# Side-chain recognition between a minibinder and a LAGLIDADG protein

The target was a homing endonuclease LAGLIDADG domain-containing protein from a marine sediment metagenome.

Target sequence: MDGRAVTLELLGTNELEIAYIAGLFDGEGCVAVDRRYLPHNPGLTIEAKIGITTPAPLYLCQRIFGGKVQVETRHKGWHDCYRWRIFAKRAEVFFRVVEPYLIIKKDQANLAITLSSLRHSKSPLRWKIAEKIASLKLVNQPVNPDEQNGNQR

Its site was an almost entirely helical surface, modelled in complex with a 69-residue minibinder.

Starting binder sequence: MDDFDLDDKERQALVDFIEDKLEKARRYISPETYRELKRIIKNPDSSSDELLAVLIRLQRILNEARARQ

Computed backbone of the complex, before any changes:
């Protein structure tokens, strides 16, 4: 039994559910890096998050990978937004599992996996990879047309 | 241009890191692919974006290889 098959069995899931989640993540997900300043150990923590107005797919993510589903009141929206977030090692597992099916965010996911592998390192490369992920996040993040256009016209 | 902007120390750290990943990936790629990637990594004129692309490609190979184990 190969390592992926064992991993999916332990997570209680299958390739079809993972492909669905990967497609959802490509459209609505975000690869992020949380920058924490601790007195003795400043760190970079990888994050996966998905925000959508219908929470059912997020409970699927939570069942498989853990994390929290929270309601967020949107500043300008008519409907509540639900957000699923997962961090650190659990986020690394998520990225490794969904990455084979990602198309839009595949490179970002691989950078996050790489950054996670450097979490105990003092290498300056950690910060540069985090900067690259942030750069790609801004380019690939869904943009609210009203927010983008409202300040210019 | 979203250049992956690196100073000399950061570039060397990236090269060293990529070489380590290439050697770990060696058994999963053809000798021709190994030679091509090694050439890019060792070329002092390779851009930071080219090195980043090699890193991402190697991470994808290693992630797939880990899944089979």
């Amino acid at each position: 039994m190969d390592g992926r098959a064992v991993t999916l069995e332990l997570l209680g899931t299958n390739e079809l559910e993972i492909a669905y989640i990967a497609g959802l993540f490509d459209g609505e997900g975000c690869v992020a890096v949380d920058r924490r300043y601790l007195p003795h150990n400043p760190g970079l923590t990888i994050e996966a998050k998905i925000g959508i107005t219908t929470p059912a797919p997020l409970y699927l993510c939570q069942r498989i990978f853990g994390g929290k589903v929270q309601v967020e009141t949107r500043h300008k929206g008519w409907h509540d937004c639900y957000r699923w977030r997962i961090f650190a090692k659990r986020a690394e597992v998520f990225f490794r599992v969904v990455e084979p099916y990602l198309i839009i965010k595949k490179d970002q996911a691989n950078l996050a996996i790489t950054l996670s592998s450097l979490r105990h390192s003092k290498s300056p490369l950690r910060w540069k990879i985090a900067e690259k992920i942030a750069s790609l996040k801004l380019v690939n993040q869904p943009v609210n047309p009203d927010e983008q256009n409202g300040n210019q016209r | 241009m979203d250049d992956f902007d690196l100073d000399d120390k950061e570039r060397q750290a990236l090269v060293d890191f990529i070489e380590d990943k290439l050697e770990k990936a060696r058994r999963y790629i053809s000798p021709e692919t190994y030679r091509e990637l090694k050439r890019i990594i060792k070329n002092p004129d390779s851009s930071s974006d080219e090195l980043l692309a090699v890193l991402i490609r190697l991470q994808r190979i290693l992630n797939e290889a880990r899944a089979r184990q």

The target's L111, I113, T114, L118, P124 and L125 formed a largely nonpolar middle, bordered by R96, E99 and K106 on one side and by K128 and K132 on the other. The binder covered this surface with its first and third helices and its terminal loops.

All structures and changes in binding described here were computed, and none was measured. Each candidate was built on the current lead, initially the starting binder, and compared with it. Substitutions always refer to the binder, and because they came in pairs, an outcome belongs to the pair.

## 1. A13E and R60H

A13, in the first helix, only grazed target S123 and L125. R60, in the third helix, rested against the similarly charged target K106. With A13E and R60H, computed binding went up, and the candidate became the current lead.

The new glutamate hydrogen-bonded to target S123 and packed against P124 and L125, while the histidine hydrogen-bonded to target E99. Binder E10 stopped packing on target K128, and binder F17 left target L125. The added hydrogen bonds and relief of charge repulsion probably outweighed those losses.

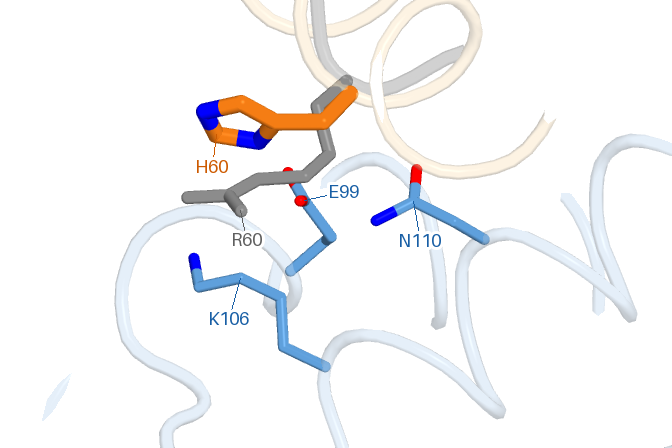
R60H is shown with the old side chain in gray, the new one in orange, and target E99, K106 and N110 in blue. The close-ups each come from a single predicted structure, whose polar contacts are dashed; the description keeps to bonds found in a majority of the models.

## 2. H60T and Q69N

H60T replaced the histidine bonded to target E99, and Q69N shortened the last residue, whose backbone bonded to that of target G3. Predicted affinity was essentially unchanged, so the current lead stayed.

The threonine hydrogen-bonded to target N110, and the asparagine barely reached target G3. Binder E64 gained a salt bridge with target K106 but also came against the like-charged target E99. These polar exchanges may have roughly cancelled.

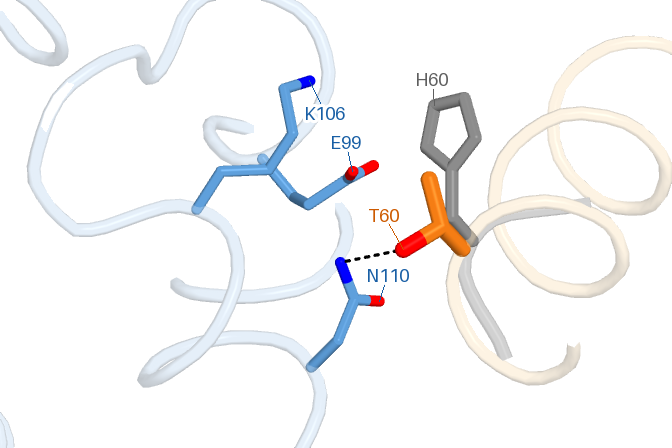
H60T is shown beside target E99, K106 and N110.

## 3. E13R and R66V

E13R reversed the charge of the residue contacting target S123, P124 and L125. R66V, in the C-terminal loop, removed an arginine lying against target R96. Computed binding went down sharply, and the pair was discarded.

The new arginine kept only the contact with target P124, and the valine found no steady partner. Losing the hydrogen bond to target S123, adding positive charge near a basic border and withdrawing loop packing could each have contributed.

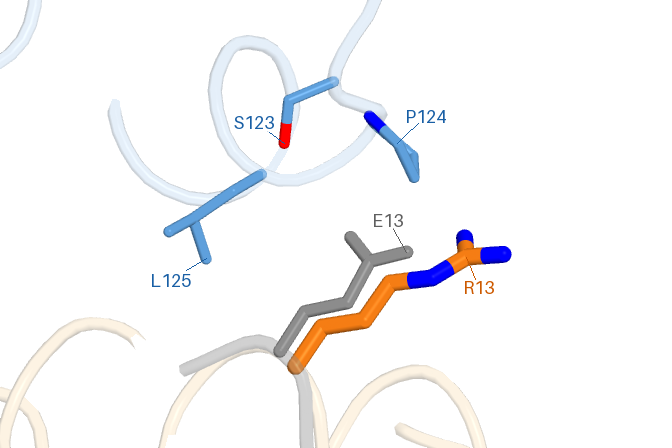
E13R appears with target S123, P124 and L125.

## 4. D2I and E10S

D2I changed an N-terminal loop residue with no lasting target contact. E10S shortened a first-helix glutamate that touched target P124 and formed a salt bridge with target K128. Predicted affinity was far lower than for the current lead.

The binder could not be placed reliably, leaving its new contacts unknown. Serine has neither the charge nor the reach of glutamate, which makes loss of the salt bridge a plausible cause.

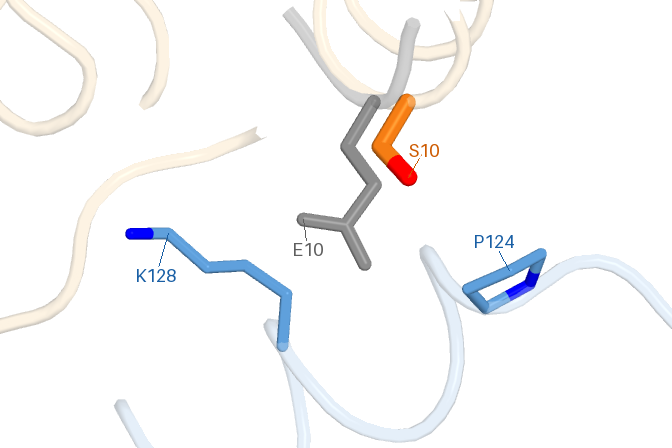
Target P124 and K128 are drawn around E10S.

## 5. E13I and Q59D

E13I removed the side chain bonded to target S123. Q59D altered a third-helix glutamine that lay against target N110 and I113 and hydrogen-bonded to T114. Computed binding went down steeply, and neither substitution was kept.

No dependable model of the complex emerged. An isoleucine side chain cannot form hydrogen bonds, and aspartate would bring a shorter, charged group to a partly nonpolar surface, where shedding water is costly. Either could explain the result.

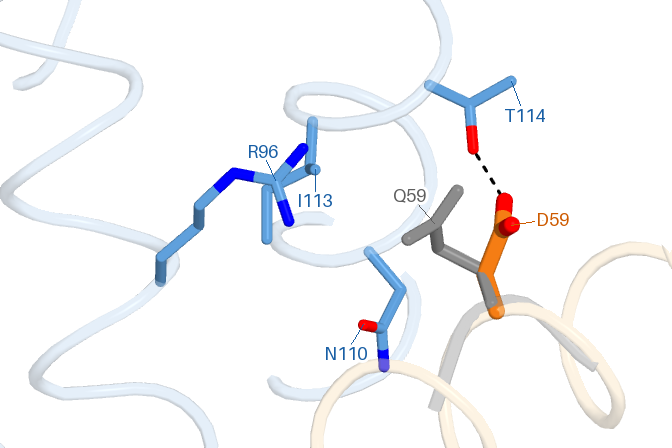
Q59D is shown with target R96, N110, I113 and T114.

## 6. F17D and Q59R

Binder F17, in the first helix, covered target T114 and L118, while binder Q59 met target N110, I113 and T114. The candidate carrying F17D and Q59R had much lower predicted affinity and was set aside.

Its position on the target was uncertain. Both substitutions put charge into the middle of the interface, and one also removed a broad aromatic surface, so the pair probably suited this uncharged region poorly.

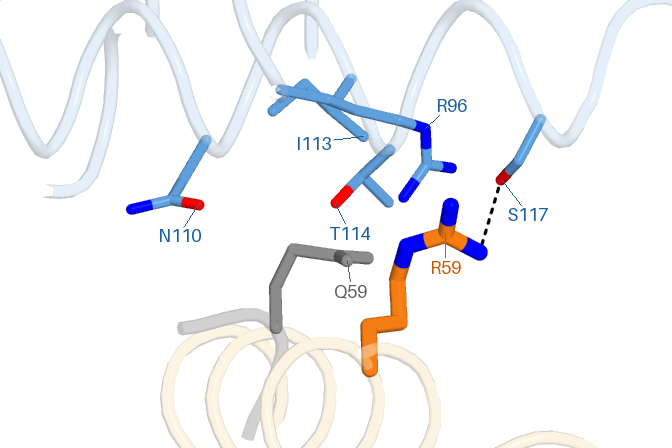
Q59R appears among target R96, N110, I113, T114 and S117.

## 7. F4Q and N63Y

F4Q replaced a ring in the N-terminal loop that lay against target K128 and K132. N63Y enlarged a third-helix asparagine that hydrogen-bonded to target E99 and to both the backbone and side chain of target R96. Computed binding went far down, leaving the current lead in place.

The prediction settled on no trustworthy arrangement. Glutamine may cover the hydrocarbon stems of lysines less well than phenylalanine, and tyrosine was probably too bulky to reproduce the asparagine's compact hydrogen bonding.

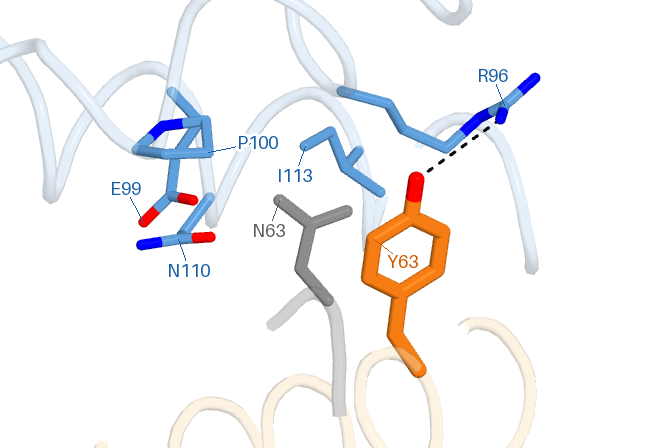
N63Y is shown with target R96, E99, P100, N110 and I113.

## 8. D5S and H60E

D5S changed a loop residue whose backbone hydrogen-bonded to target K128, and H60E changed the partner of target E99. Predicted affinity stayed about level, and the pair was not adopted.

The serine preserved the backbone bond, which needs no particular side chain. The glutamate sat near the like charge of target E99. Elsewhere, binder F17 regained target L125, binder A67 made a backbone bond with target G3, and binder E10 left target P124. The gains may have offset the costs, or the histidine's bond may have been worth little.

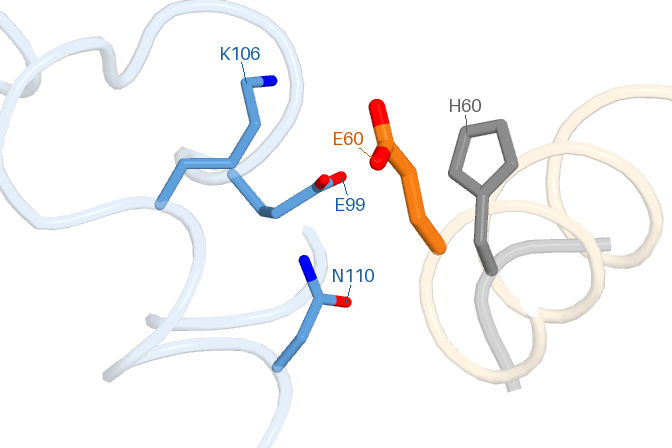
Target E99, K106 and N110 are drawn around H60E.

## 9. K21R and R68S

K21R exchanged a first-helix lysine that brushed target T114. R68S shortened a C-terminal loop arginine that just reached target D2. Computed binding went down, and the current lead was retained.

The new arginine lightly touched target S117, and the serine remained in marginal contact with target D2. Such faint contacts did not explain the decline.

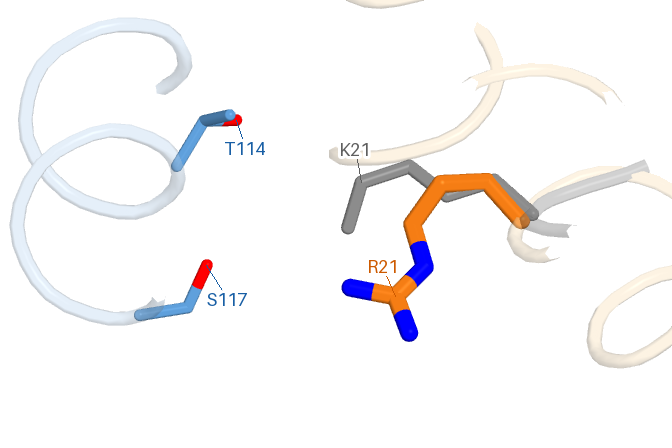
K21R is shown near target T114 and S117.

## 10. M1W and R66Y

Binder M1 barely met target S135, and binder R66 lay against target R96. When M1W and R66Y made both loop positions aromatic, predicted affinity was lower, and the candidate was dropped.

The tryptophan still only skimmed target S135, while the tyrosine packed against target R96. A like-charge pairing had disappeared and the packing remained, so the contacts offered no clear reason for the loss.

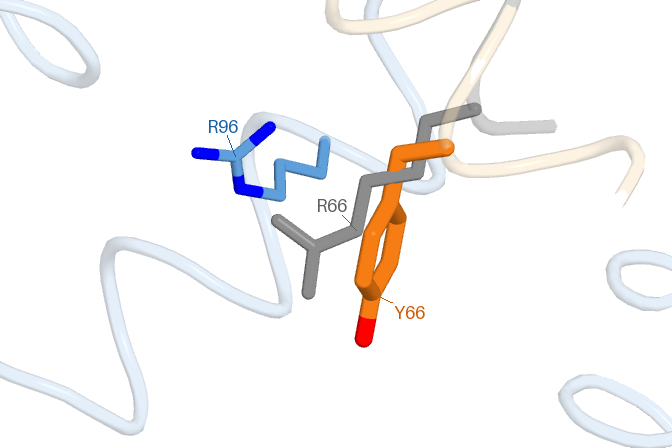
R66Y appears beside target R96.

## 11. S48D and I56L

S48D and I56L both fell in the third helix, where the serine had no steady target contact and the isoleucine packed against target D107 and L111. Predicted affinity was higher, and both substitutions passed into the current lead.

The aspartate also lacked a steady partner, whereas the leucine kept the old contacts and added target N110. Binder L6 gained target L125, and binder F17 gained target S117. In exchange, binder Q59 and N63 lost their hydrogen bonds to target T114 and R96, respectively, and binder K21 approached the like-charged target R96. Leucine's different branching may have let the helices seat better, although the added negative charge could also have helped near this basic site.

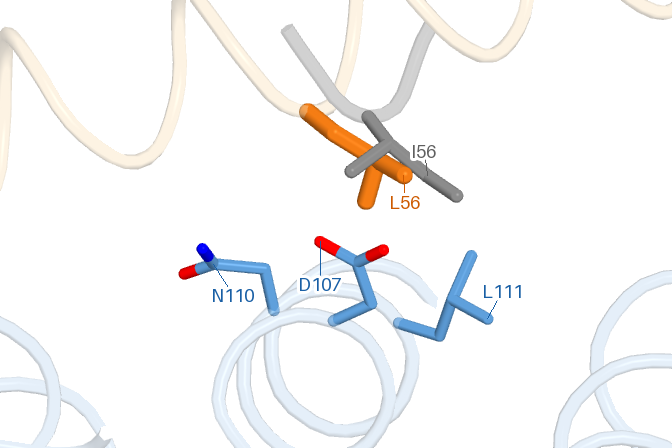
I56L is shown with target D107, N110 and L111.

## 12. L52D and N63R

L52D replaced a third-helix leucine resting on target K132. N63R replaced the asparagine that now packed against target R96, E99 and P100 and hydrogen-bonded to E99 and N110. Computed binding went down by a wide margin, and the pair was rejected.

No reliable bound structure was obtained. Aspartate might pair with a lysine, but it could not supply leucine's nonpolar packing. Arginine was probably too long for the asparagine's niche and would also bring positive charge toward target R96.

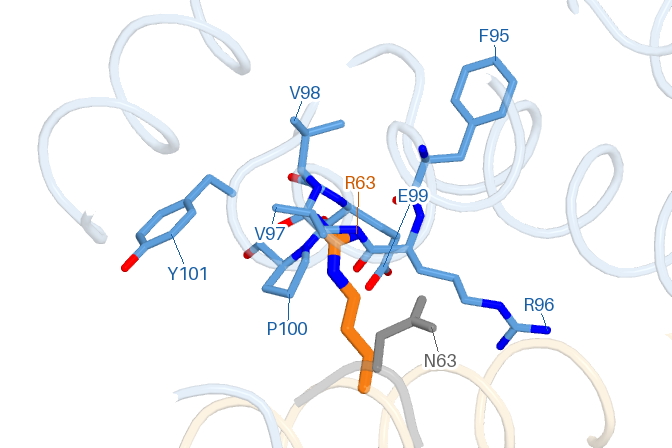
N63R, laid onto the earlier design's pose, is shown with target residues including R96, E99 and P100.

## 13. K21R and R66L

Binder K21 now sat near the like-charged target R96, and binder R66 only grazed target M1, G3 and R4. With K21R and R66L, computed binding went up, making this candidate the current lead.

The leucine packed against target R4, T7 and R96, the new arginine merely brushed target S117, and binder D2 gained a salt bridge with target K132. Leucine can lie along arginine stems without repelling their charged tips, a likely source of the gain. K21R had also been part of the unfavorable pair in candidate 9, but the background differed, so its share remained unresolved.

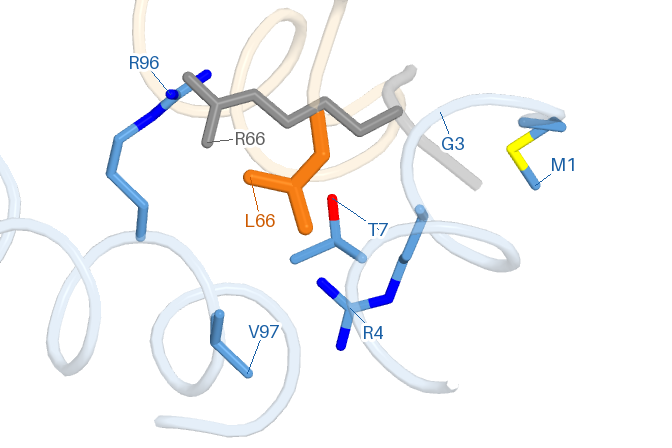
R66L appears among target residues including R4, T7 and R96.

## 14. L14F and A67L

L14F enlarged a first-helix leucine packed against target L125, and A67L enlarged a loop alanine that scarcely touched target R96. The result was lower predicted affinity, and neither substitution was carried forward.

The phenylalanine still met only target L125, and the new leucine had no stable contact. Binder D2 lost its salt bridge, and binder E13 stopped packing against target S123. The extra bulk apparently disturbed other contacts without earning new ones.

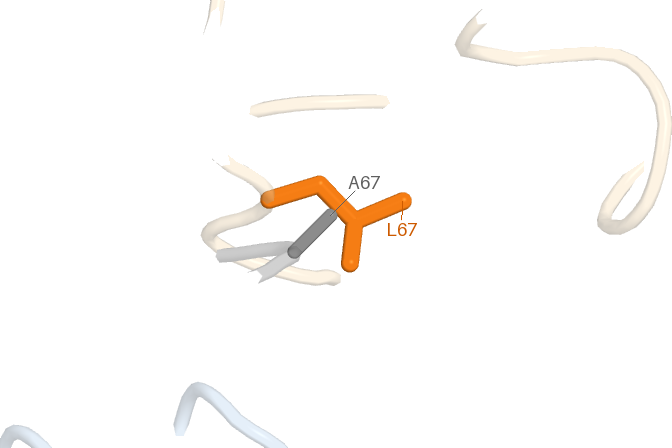
A67L is shown with no target residue close enough to be drawn.

## 15. F4L and L14E

F4L removed the ring lying against target K128 and K132, while L14E placed an acid where leucine had met target L125. Relative to the current lead, computed binding went down greatly.

The binding geometry could not be assigned with confidence. A carboxylate facing leucine would give up water without gaining a polar partner, and the smaller loop residue may also have covered the lysines less fully.

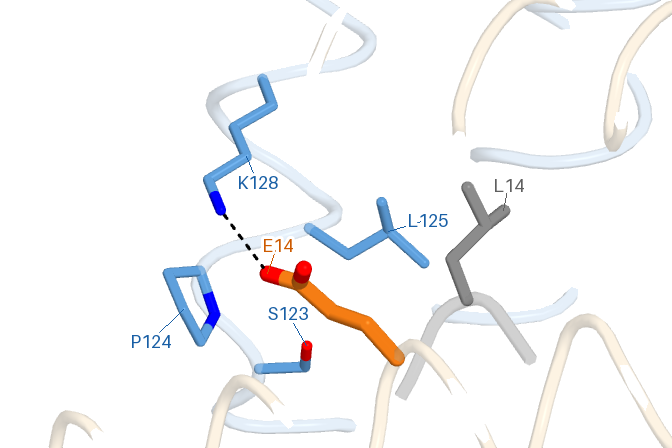
L14E is shown with target S123, P124, L125 and K128.

## 16. L6N and F17Y

L6N changed a loop leucine that contacted target L125 and K128. F17Y added a hydroxyl to the ring covering target T114, S117 and L118. Predicted affinity was much lower, and the current lead stood.

The modelled complex was too uncertain to reveal contacts. Both substitutions made nonpolar packing groups more polar, and the hydroxyl may have lacked room or a partner, but their effects could not be separated.

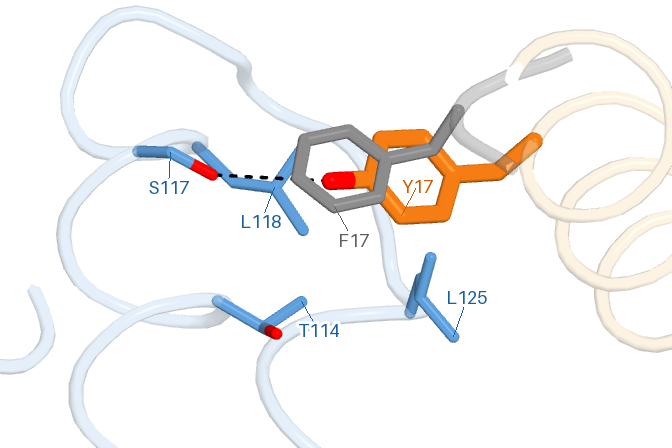
Target T114, S117, L118 and L125 are drawn around F17Y.

## 17. E10D and H60R

E10D shortened the glutamate that packed against target P124 and K128 and formed a salt bridge with the latter. H60R restored the original arginine in place of the histidine bonded to target E99. Computed binding went down heavily, and the pair was discarded.

No convincing placement was found. Aspartate kept the charge but may have lacked the necessary reach, while arginine could have revived the repulsion with target K106.

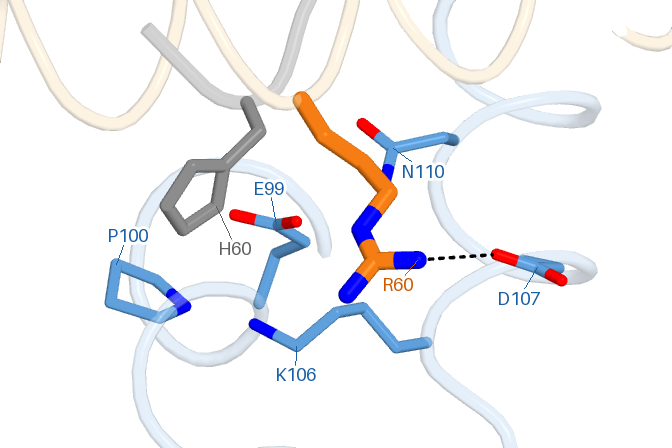
H60R appears with target E99, P100, K106, D107 and N110.

## 18. E13Q and R68Y

E13Q neutralized the glutamate that hydrogen-bonded to target S123 and packed along S123, P124 and L125. R68Y replaced a loop arginine in glancing contact with target G3. Predicted affinity was about the same, and the current lead was kept.

The glutamine preserved the glutamate's contacts and added a hydrogen bond to the backbone of target L125. The tyrosine had no steady partner, and binder D2 lost its salt bridge. Shape and hydrogen bonding therefore seemed more important than negative charge at binder position 13.

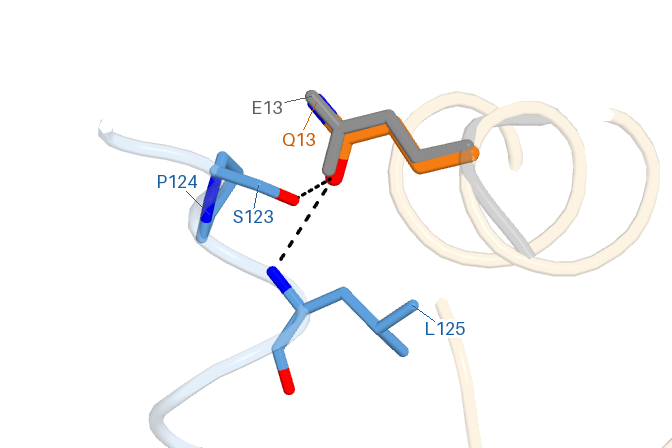
E13Q is shown beside target S123, P124 and L125.

## 19. Q59V and H60N

Q59V and H60N changed neighbors in the third helix, where the glutamine lay against target N110 and I113 and the histidine packed against and bonded to target E99. Predicted affinity was far lower, and the candidate was not retained.

Its bound arrangement remained unresolved. Binder position 60 had accepted threonine and glutamate in other pairs, so suspicion fell more on valine, which is short, branched near the backbone and less suited to helices. An effect of the asparagine could not be excluded.

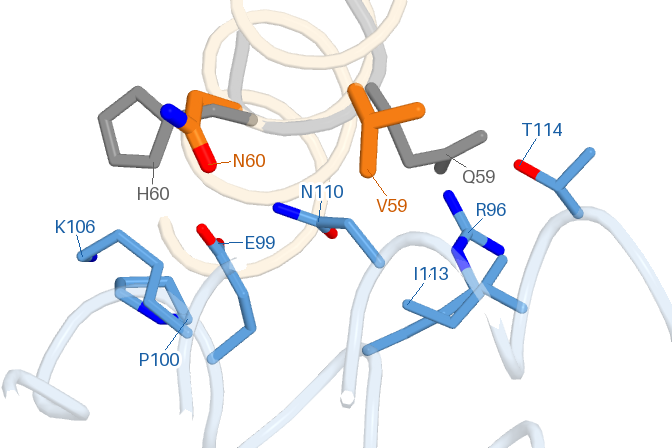
Q59V and H60N, laid onto the earlier design's pose, are shown with target residues including E99, K106, N110 and I113.

## The final design

Candidate 13 was the best design overall. It carried A13E, K21R, S48D, I56L, R60H and R66L, its interface was modelled with confidence, and its predicted affinity was far higher than that of the starting binder.

Final binder sequence: MDDFDLDDKERQELVDFIEDRLEKARRYISPETYRELKRIIKNPDSSDDELLAVLLRLQHILNEALARQ

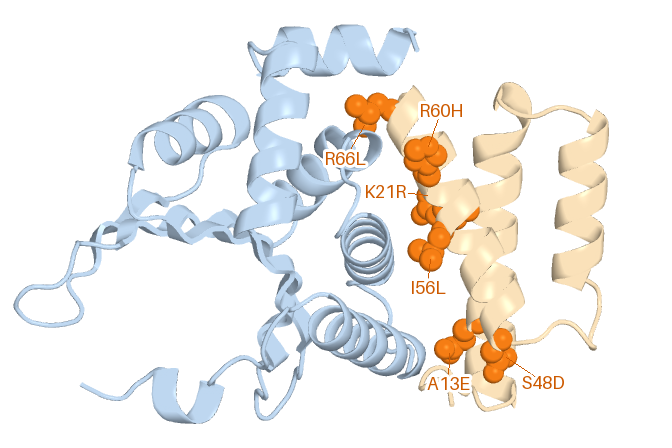
The whole final complex is shown with the target in pale blue, the binder in pale orange, and side chains that differ from the start as orange spheres.

## What this target wants from a binder

The predictions favored a nonpolar center, with binder L6 and L14 on target L125, binder F17 across target T114, S117 and L118, binder L55 on target T114, and leucine at binder position 56 against target N110 and L111. Nonpolar groups also suited the basic borders, where binder F4 and L52 lay against target lysines and binder L66 against target R4, T7 and R96.

Around this center, they favored polar side chains of suitable length: glutamate at binder position 10 for target K128, glutamate or glutamine at 13 for target S123, glutamine at 59 beside target N110 and I113, and a compact asparagine at 63 for target E99 and N110. Binder position 60 accepted histidine, threonine or glutamate, whereas designs with arginine there compared poorly.

Although the evidence came from pairs, the predictions argued against adding charge or polarity at the packing positions, shortening binder residues 10 or 59, enlarging residue 63, and adding bulk where it gained no new contact.